# Shaping a nanobody against a TetR/AcrR family regulator

The surface this nanobody covers is made of helices and their adjoining loops, with acidic side chains scattered among polar and nonpolar ones. It belongs to a TetR/AcrR family transcriptional regulator from Bacteroidota. Every structure and binding effect described here is computed rather than measured.

Target: MEDKEVKDKILAGSEALFMKYGIRSVSMDDIARHLSVSKKTLYQHFADKDELVTVMSQEHMKRDIKEYEQIERESENSIDELNKISVRLRCDMEEMNPSLLFDLQKFHPKAWALWQQHKSESIMSSIVRNLNQGISEGYFREDIHPEVLALSRLILIESAFDERIFPKDKFNLAQVQSQFFDHFVYGLCTDKGRKLYQKYKDHSDQPNKPIHKTTKHESIL

Starting nanobody: QVQLVESGGGVVQAGGSLRLSCAASGSSFSTYSMAWYRQAPGNVRRLVAAIRRFGKPINYEDSVRGRFTISRDNAENTVSLQMNSLKPEDTAIYYCNVAGGPRNRYGGDRSWGQGTQVTVSS

Computed backbone of the complex, before any changes:
Amino acid sequence: MEDKEVKDKILAGSEALFMKYGIRSVSMDDIARHLSVSKKTLYQHFADKDELVTVMSQEHMKRDIKEYEQIERESENSIDELNKISVRLRCDMEEMNPSLLFDLQKFHPKAWALWQQHKSESIMSSIVRNLNQGISEGYFREDIHPEVLALSRLILIESAFDERIFPKDKFNLAQVQSQFFDHFVYGLCTDKGRKLYQKYKDHSDQPNKPIHKTTKHESIL
Amino acid sequence: QVQLVESGGGVVQAGGSLRLSCAASGSSFSTYSMAWYRQAPGNVRRLVAAIRRFGKPINYEDSVRGRFTISRDNAENTVSLQMNSLKPEDTAIYYCNVAGGPRNRYGGDRSWGQGTQVTVSS
Repeated sequence: MEDKEVKDKILAGSEALFMKYGIRSVSMDDIARHLSVSKKTLYQHFADKDELVTVMSQEHMKRDIKEYEQIERESENSIDELNKISVRLRCDMEEMNPSLLFDLQKFHPKAWALWQQHKSESIMSSIVRNLNQGISEGYFREDIHPEVLALSRLILIESAFDERIFPKDKFNLAQVQSQFFDHFVYGLCTDKGRKLYQKYKDHSDQPNKPIHKTTKHESIL
Repeated sequence: QVQLVESGGGVVQAGGSLRLSCAASGSSFSTYSMAWYRQAPGNVRRLVAAIRRFGKPINYEDSVRGRFTISRDNAENTVSLQMNSLKPEDTAIYYCNVAGGPRNRYGGDRSWGQGTQVTVSS
């Protein structure tokens, strides 16, 4: 097996374990056992768990950028784009361990810095672009402040992962994120935009269109 | 802040053609949807056409549909408007800007260029 193939196998398998169980709960030994690779092989590709988490995070964010660009290309308008994003977010968050972001912040500062950069550069500009487009389409109100609302959106996305604010024994991550997403969208809309968003949501809540095609990757927007 | 320089206007007879160009400087041109606007004498500035950052047009004003084509070149930071079958009612100053931004009051101090005059004689 080519060195690149082995490295990609380790990254994909580790990501799946971290998404399900959290980063803190999964050791390098657990990864080696799960993938049926030796610890020697694992450490040949990654010096330690922090490097593995850092590289995995980089690759995850690259895939997220591509996938959100594809949603944008396929969308008919700014509302269609938001609805497609909401469906993907709901699907991805249903299986995700809510401790992931806290584990990055506390134990993996390099990966946390990558997340901060991704947030401030890629996610921020994508939200502001969608808002400006929707204003020109007549779906979003002309009196909104796109940068303020994009920043507030990002703050609420992160807060949903914070166990101190939303304990997992009381709150479901996917439900919290969905409530915040709808709150954001309905606050943006003109009457025309609100009606269109509701129409798209009604079609998406019918389970004839599952978002299963990229289930091995998490999306946060 | 984006600086916008419109060019390509002029005087043309009805039925003629012009190609407008907008050179943008500053960060983030390729991040945003862009638009052409026009303002006839005594009227408000209104949208003519808009284009997504990946090059798909969003909309055209009904009166220009089929006659005008918006395009963009993100490598050169330019937006163009090909205007065919020009009519006297197309006479206006033409401006480019971020799509939606100028109508938003918090985006709000209108960073308009000087525009480019198009005059269509009958």

Residues are numbered sequentially along each chain, not by an antibody scheme. At the start, the binder's CDR1 rests Y32 on target V128 and R129. CDR2 reaches target E69, E72, R73, S75, Q133 and E137, while CDR3 lies along I135 and the E142–H145 loop. Replacements are always in the binder, and each variant is compared with the baseline, the best design so far.

## 1. G100->V/Y106->W

Q: How does G100->V/Y106->W affect affinity for the target?

A: Predicted affinity decreases. In CDR3, G100 grazes target N132, I135 and S136, and Y106 lies against D143, I144 and H145. With both enlarged, the binder has no reliable pose. Either replacement could be responsible, and neither is kept.

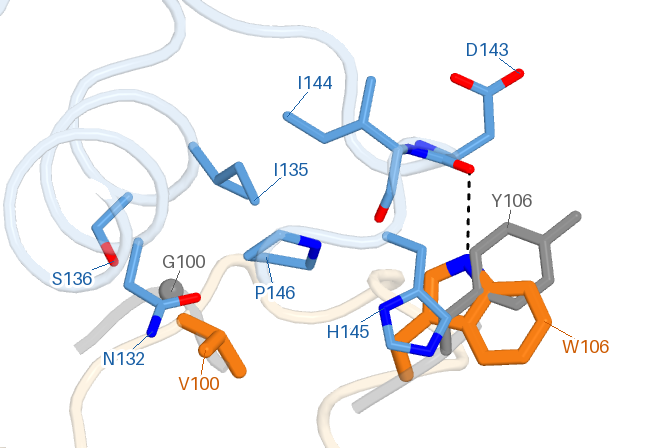
G100->V/Y106->W near target N132, I135, S136 and D143–P146, with old side chains gray, new ones orange and target residues blue. Only one of the repeated predictions is pictured each time, with dashes for its possible hydrogen bonds; some don't hold up in repeat predictions, and the text doesn't count them.

## 2. R52->D/R110->N

Q: R52->D/R110->N would impair recognition of the target. True?

A: Not true; recognition is predicted to improve. In CDR2, R52 hydrogen-bonds to the target's S75 backbone, whereas D52 only brushes Q133. Binder K56 takes over, bonding to the S75 and E76 backbones, and N59 settles against E137. CDR3 gives up some contact with I135 and E142, and its position 110 makes no lasting contact in either form.

The rearranged CDR2 may explain the gain, though the replacements are not tested separately. This pair becomes the baseline.

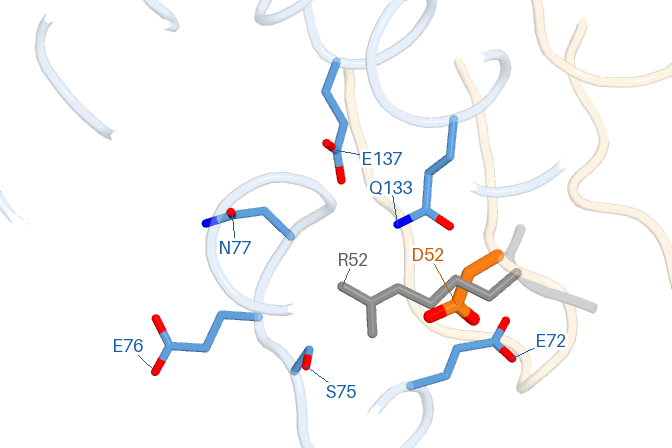
R52->D near target E72, S75, E76, Q133 and E137.

## 3. R53->Q

Q: May I ask whether R53->Q is bad news for binding?

A: Yes, very bad news in the prediction. CDR2's R53 forms salt bridges with target E69 and E72, despite lying near the like-charged R129. Glutamine can hydrogen-bond but has no charge, and the pose becomes uncertain. The salt bridges seem to outweigh any repulsion, so R53 stays.

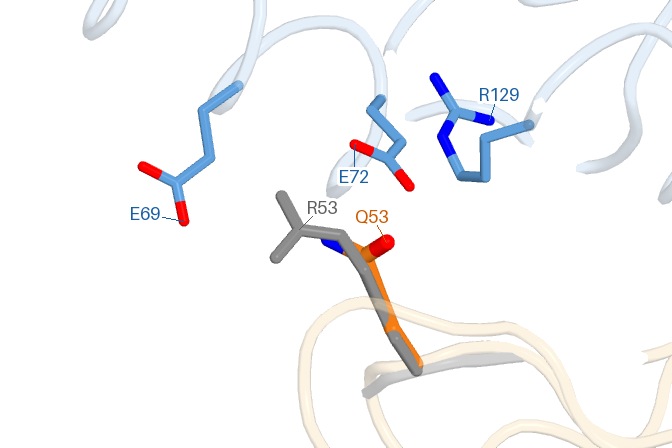
R53->Q, overlaid on the baseline pose, with target E69, E72 and R129.

## 4. G100->N

Q: If we swap in G100->N, does the binder hold on any differently?

A: Yes, it is predicted to lose hold. In this baseline, the G100 backbone hydrogen-bonds to target S136. Asparagine yields no dependable pose, perhaps because a side chain disturbs that close approach in the present CDR3 arrangement. The baseline stands.

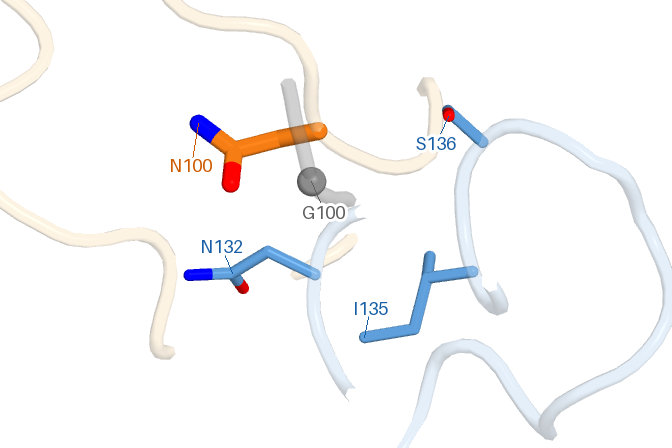
G100->N near target N132, I135 and S136.

## 5. S33->V/D52->N

Q: I'm deciding whether to order S33->V/D52->N. Does it bind better or worse than the baseline?

A: Neither; predicted binding is about the same. CDR1's S33 grazes target R129 and Q133, and valine packs against both. Meanwhile, N52 loses aspartate's faint touch on Q133, K56 loses its bond to target E76, and I58 leaves E137. Gains and losses may cancel, and a negative charge at 52 appears dispensable. The pair is not adopted.

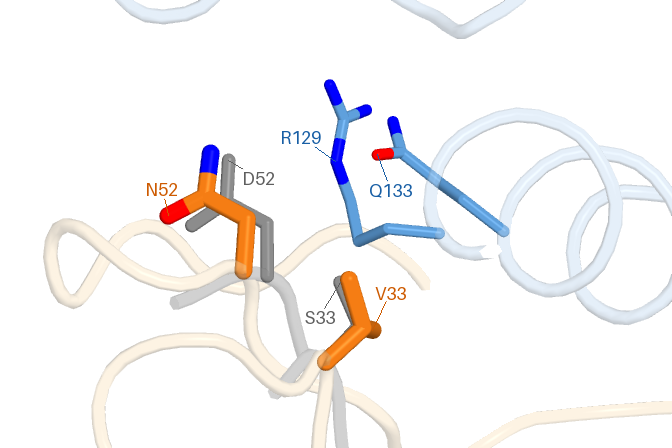
S33->V/D52->N near target R129 and Q133.

## 6. R53->Y

Q: Is the effect of R53->Y on affinity positive, negative or null?

A: Strongly negative, as modelled. Tyrosine offers a broad ring for packing but cannot reproduce the salt bridges to target E69 and E72, and no convincing pose emerges. As with glutamine, the missing charge is the likely problem. R53 remains.

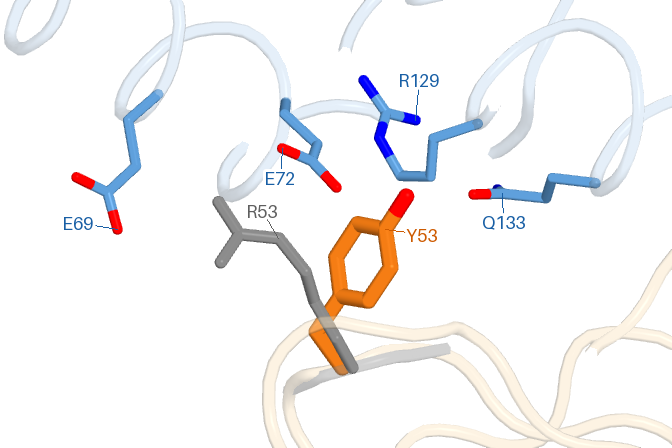
R53->Y, overlaid on the baseline pose, with target E69, E72, R129 and Q133.

## 7. T31->D/P102->F

Q: What does T31->D/P102->F do to affinity?

A: Predicted affinity falls sharply. CDR1's T31 only skims target R129, and CDR3's P102 only skims E142. Aspartate might seem a good partner for R129, but the variant has no settled pose. Such light contacts do not explain the loss, although proline could be shaping its loop. Both replacements are dropped.

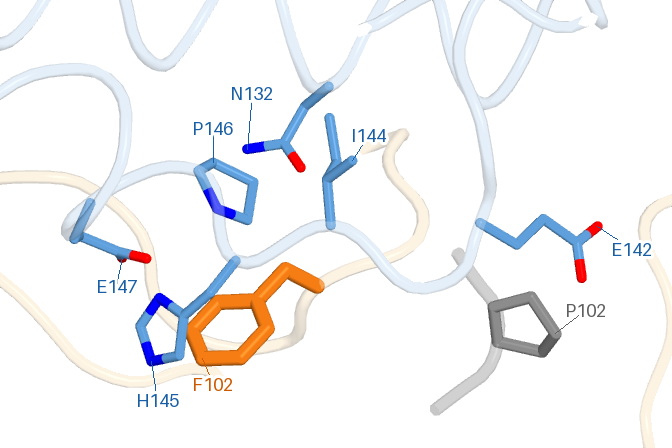
P102->F, overlaid on the baseline pose, with target N132, E142 and I144–E147.

## 8. F54->T

Q: F54->T would impair recognition. True?

A: True; predicted recognition is severely impaired. CDR2's F54 lies against target E72 and R73, whose charged tips sit on hydrocarbon stems that a ring can cover. Threonine is probably too small and polar for that job, and the binder's placement becomes unreliable. F54 stays.

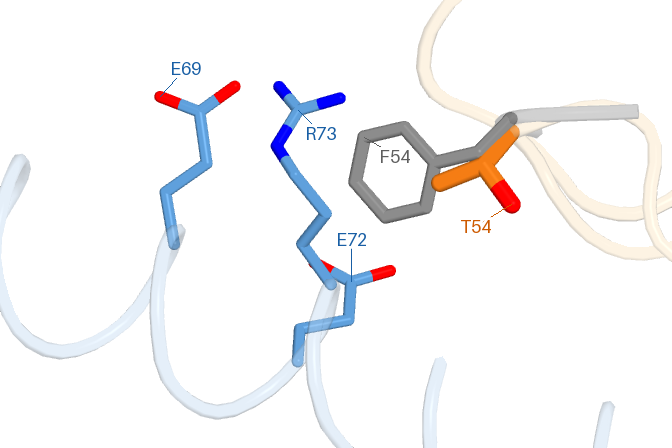
F54->T, overlaid on the baseline pose, with target E69, E72 and R73.

## 9. I58->Q/N104->D

Q: Would you mind telling me whether I58->Q/N104->D is bad news for binding?

A: Yes, the computed loss is large. CDR2's I58 packs against target Q133 and E137, while CDR3's N104 lightly touches N132, I135, E142, I144 and P146. The variant finds no firm pose. It gives up a nonpolar contact and adds negative charge near an acidic loop, and either could be costly. Neither is kept.

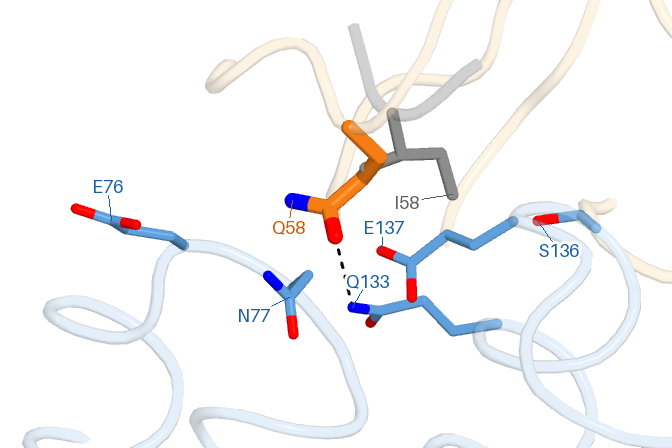
I58->Q near target E76, Q133, S136 and E137.

## 10. G101->F

Q: With G101->F swapped in, does the binder's hold change?

A: Yes, the modelled hold weakens. CDR3's G101 brushes target I135, a plausible partner for a nonpolar ring, yet F101 makes no consistent target contact. The loop may depend on glycine's small size or backbone freedom. The baseline is unchanged.

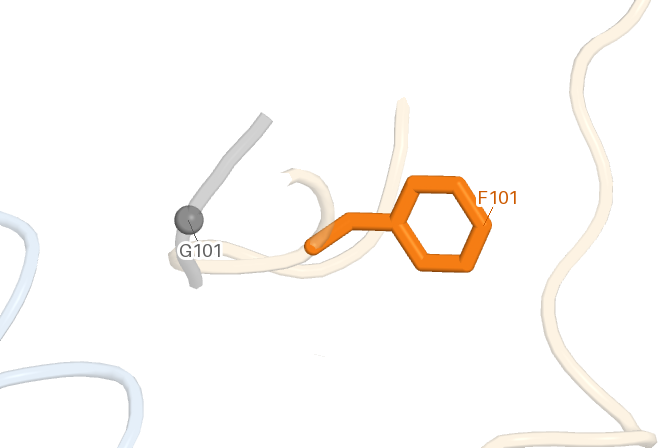
G101->F, with the old binder overlaid on the new pose and no target residue close enough to draw.

## 11. A99->Q

Q: Suppose I order A99->Q. Does it bind better or worse than the baseline?

A: Much worse, by prediction. CDR3's A99 just reaches target N132 and S136. Glutamine looks compatible with these polar neighbours, but gives no trustworthy pose. Its amide may be enclosed without finding suitable hydrogen bonds. It is set aside.

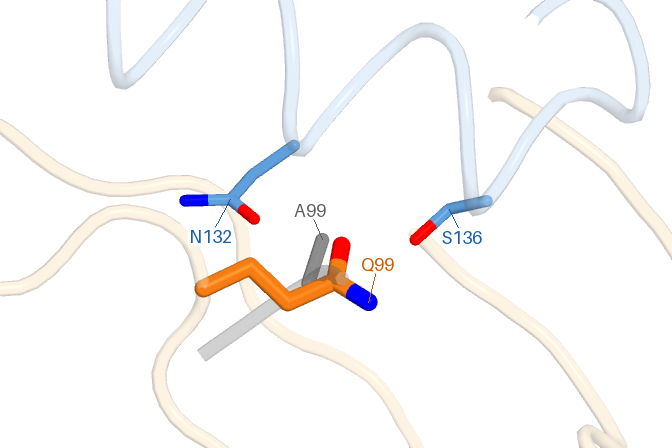
A99->Q, overlaid on the baseline pose, with target N132 and S136.

## 12. G101->P

Q: Is the effect of G101->P positive, negative or null?

A: Negative in the prediction. G101's light touch on target I135 gives way to an uncertain pose. Proline restricts the backbone and phenylalanine is bulky, so both results fit a CDR3 that prefers a small, flexible residue here. G101 is retained.

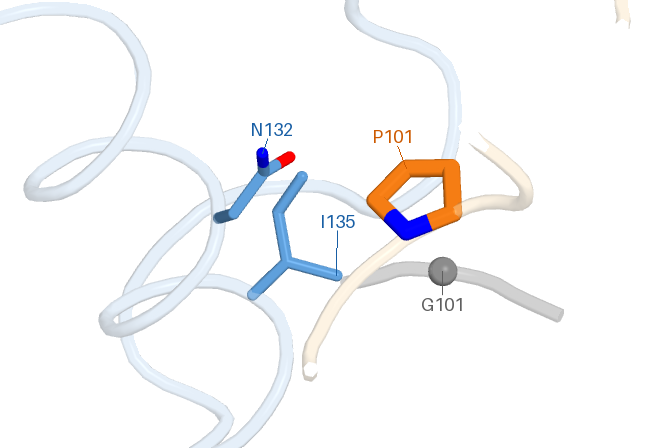
G101->P near target N132 and I135.

## 13. A99->L

Q: How does affinity respond to A99->L?

A: Predicted affinity rises greatly. Where alanine grazes target N132 and S136, leucine packs against Q133 and S136. The pose shifts: binder R53 no longer packs on E72 but also escapes the like-charged R129, and N59 loses its packing on E137.

Glutamine is similar in size and fares poorly, so nonpolar bulk against this helix is the likely advantage. A99->L joins the baseline.

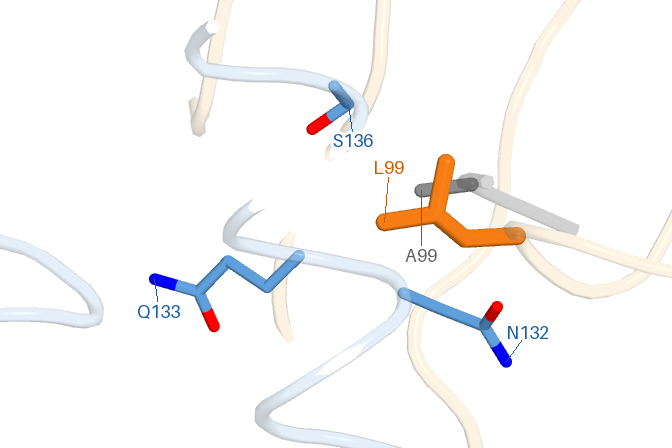
A99->L near target N132, Q133 and S136.

## 14. S33->F/L99->I

Q: S33->F/L99->I would impair recognition. True?

A: True, and the predicted damage is large. S33 skims target R129, and L99 packs against Q133 and S136; the variant has no credible pose. Phenylalanine may crowd the helix, or isoleucine, which branches closer to the backbone, may not fit as leucine does. The pair cannot separate these explanations and is discarded.

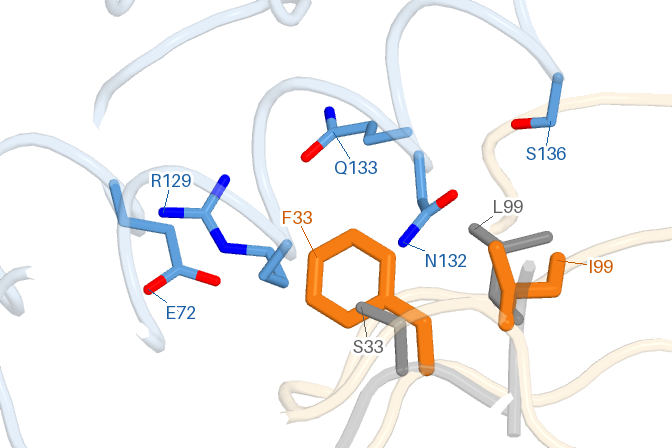
S33->F/L99->I near target E72, R129, N132, Q133 and S136.

## 15. Y106->I

Q: May I ask whether Y106->I is bad news for binding?

A: No, the prediction is neither good nor bad. Y106 in CDR3 rests on target D143 and H145, while isoleucine keeps no regular contact. Losing that packing at little cost suggests it contributes little in this pose. The baseline keeps Y106.

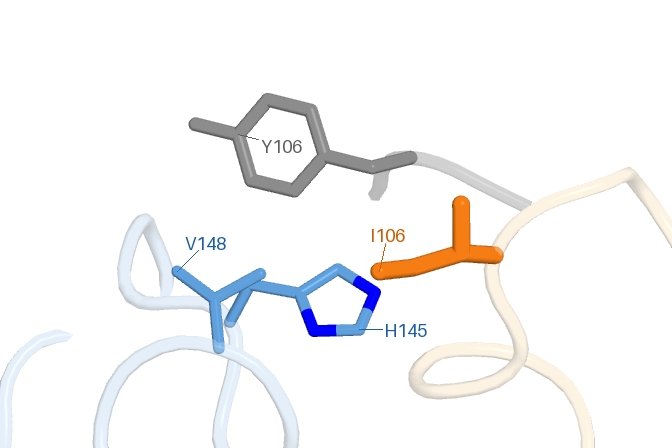
Y106->I, with the old binder overlaid on the new pose, near target H145 and V148.

## 16. G100->R/N104->S

Q: If we swap in G100->R/N104->S, does the binder hold on any differently?

A: Yes, it is predicted to hold on better. G100 only grazes target N132, whereas arginine packs against it. N104 has no stable contact in this baseline, but serine hydrogen-bonds to N132 and E147 and packs on P146. Elsewhere in CDR3, the G101 backbone bonds to N132, and R103 packs on D143 and bonds to its backbone.

Position 100 can evidently carry a side chain. The earlier valine and asparagine variants lack L99 and S104, so context may matter as much as chemistry. Neither replacement can take sole credit, and both enter the baseline.

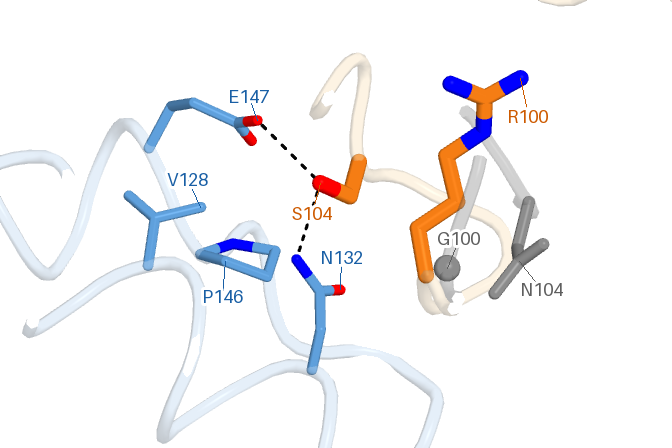
G100->R/N104->S, with the old binder overlaid on the new pose, near target V128, N132, P146 and E147.

## 17. K56->P/G101->S

Q: I'm considering ordering K56->P/G101->S. Does it bind better or worse than the baseline?

A: Far worse, according to the prediction. CDR2's K56 hydrogen-bonds to the target's S75 backbone, and the G101 backbone bonds to N132. The variant has no well-defined pose. Proline cannot donate a hydrogen bond, and serine may constrain the loop at 101, but their shares are unknown. The baseline stands.

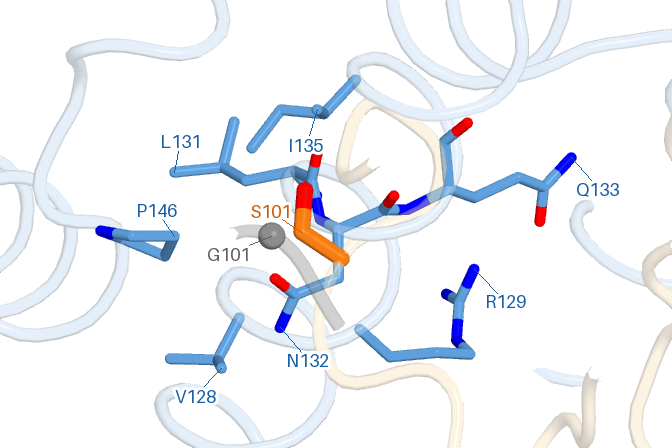
G101->S, overlaid on the baseline pose, with target V128, R129, N132, Q133, I135 and P146.

## What this target wants

The best design is variant 16, which carries R52->D/A99->L/G100->R/N104->S/R110->N. It has a confidently modelled interface and is predicted to bind far better than the start.

Final nanobody: QVQLVESGGGVVQAGGSLRLSCAASGSSFSTYSMAWYRQAPGNVRRLVAAIDRFGKPINYEDSVRGRFTISRDNAENTVSLQMNSLKPEDTAIYYCNVLRGPRSRYGGDNSWGQGTQVTVSS

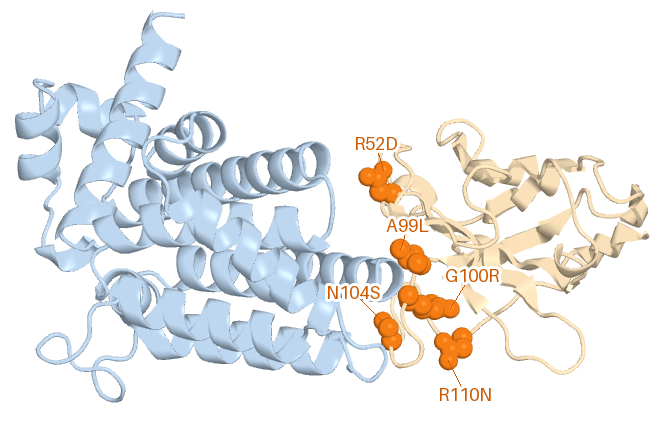
The final complex, with the target pale blue, the binder pale orange and side chains that differ from the start as orange spheres.

In CDR2, the predictions favor a positive charge at 53 to pair with target E72, and an aromatic ring at 54 to cover E69, E72 and R73. Binder K56 bonds to the S75 backbone and I58 packs on Q133 and E137, although neither is tested alone.

In CDR3, they favor nonpolar leucine at 99 against target Q133 and S136, and flexible glycine at 101. The long R100 and the small, hydrogen-bonding S104 are favored as a pair, engaging N132, P146 and E147. Binder R103 lies along target D143–H145, and the backbones of R105 and Y106 bond to E147. The Y106 ring now rests on V128 and R129, so its earlier tolerance of replacement may no longer hold.

The predictions argue against neutralizing 53, shrinking 54, putting glutamine at 99, or adding bulk or rigidity at 101. Overall, they favor a binder that meets this polar surface with well-placed nonpolar packing as well as complementary charge and hydrogen bonds.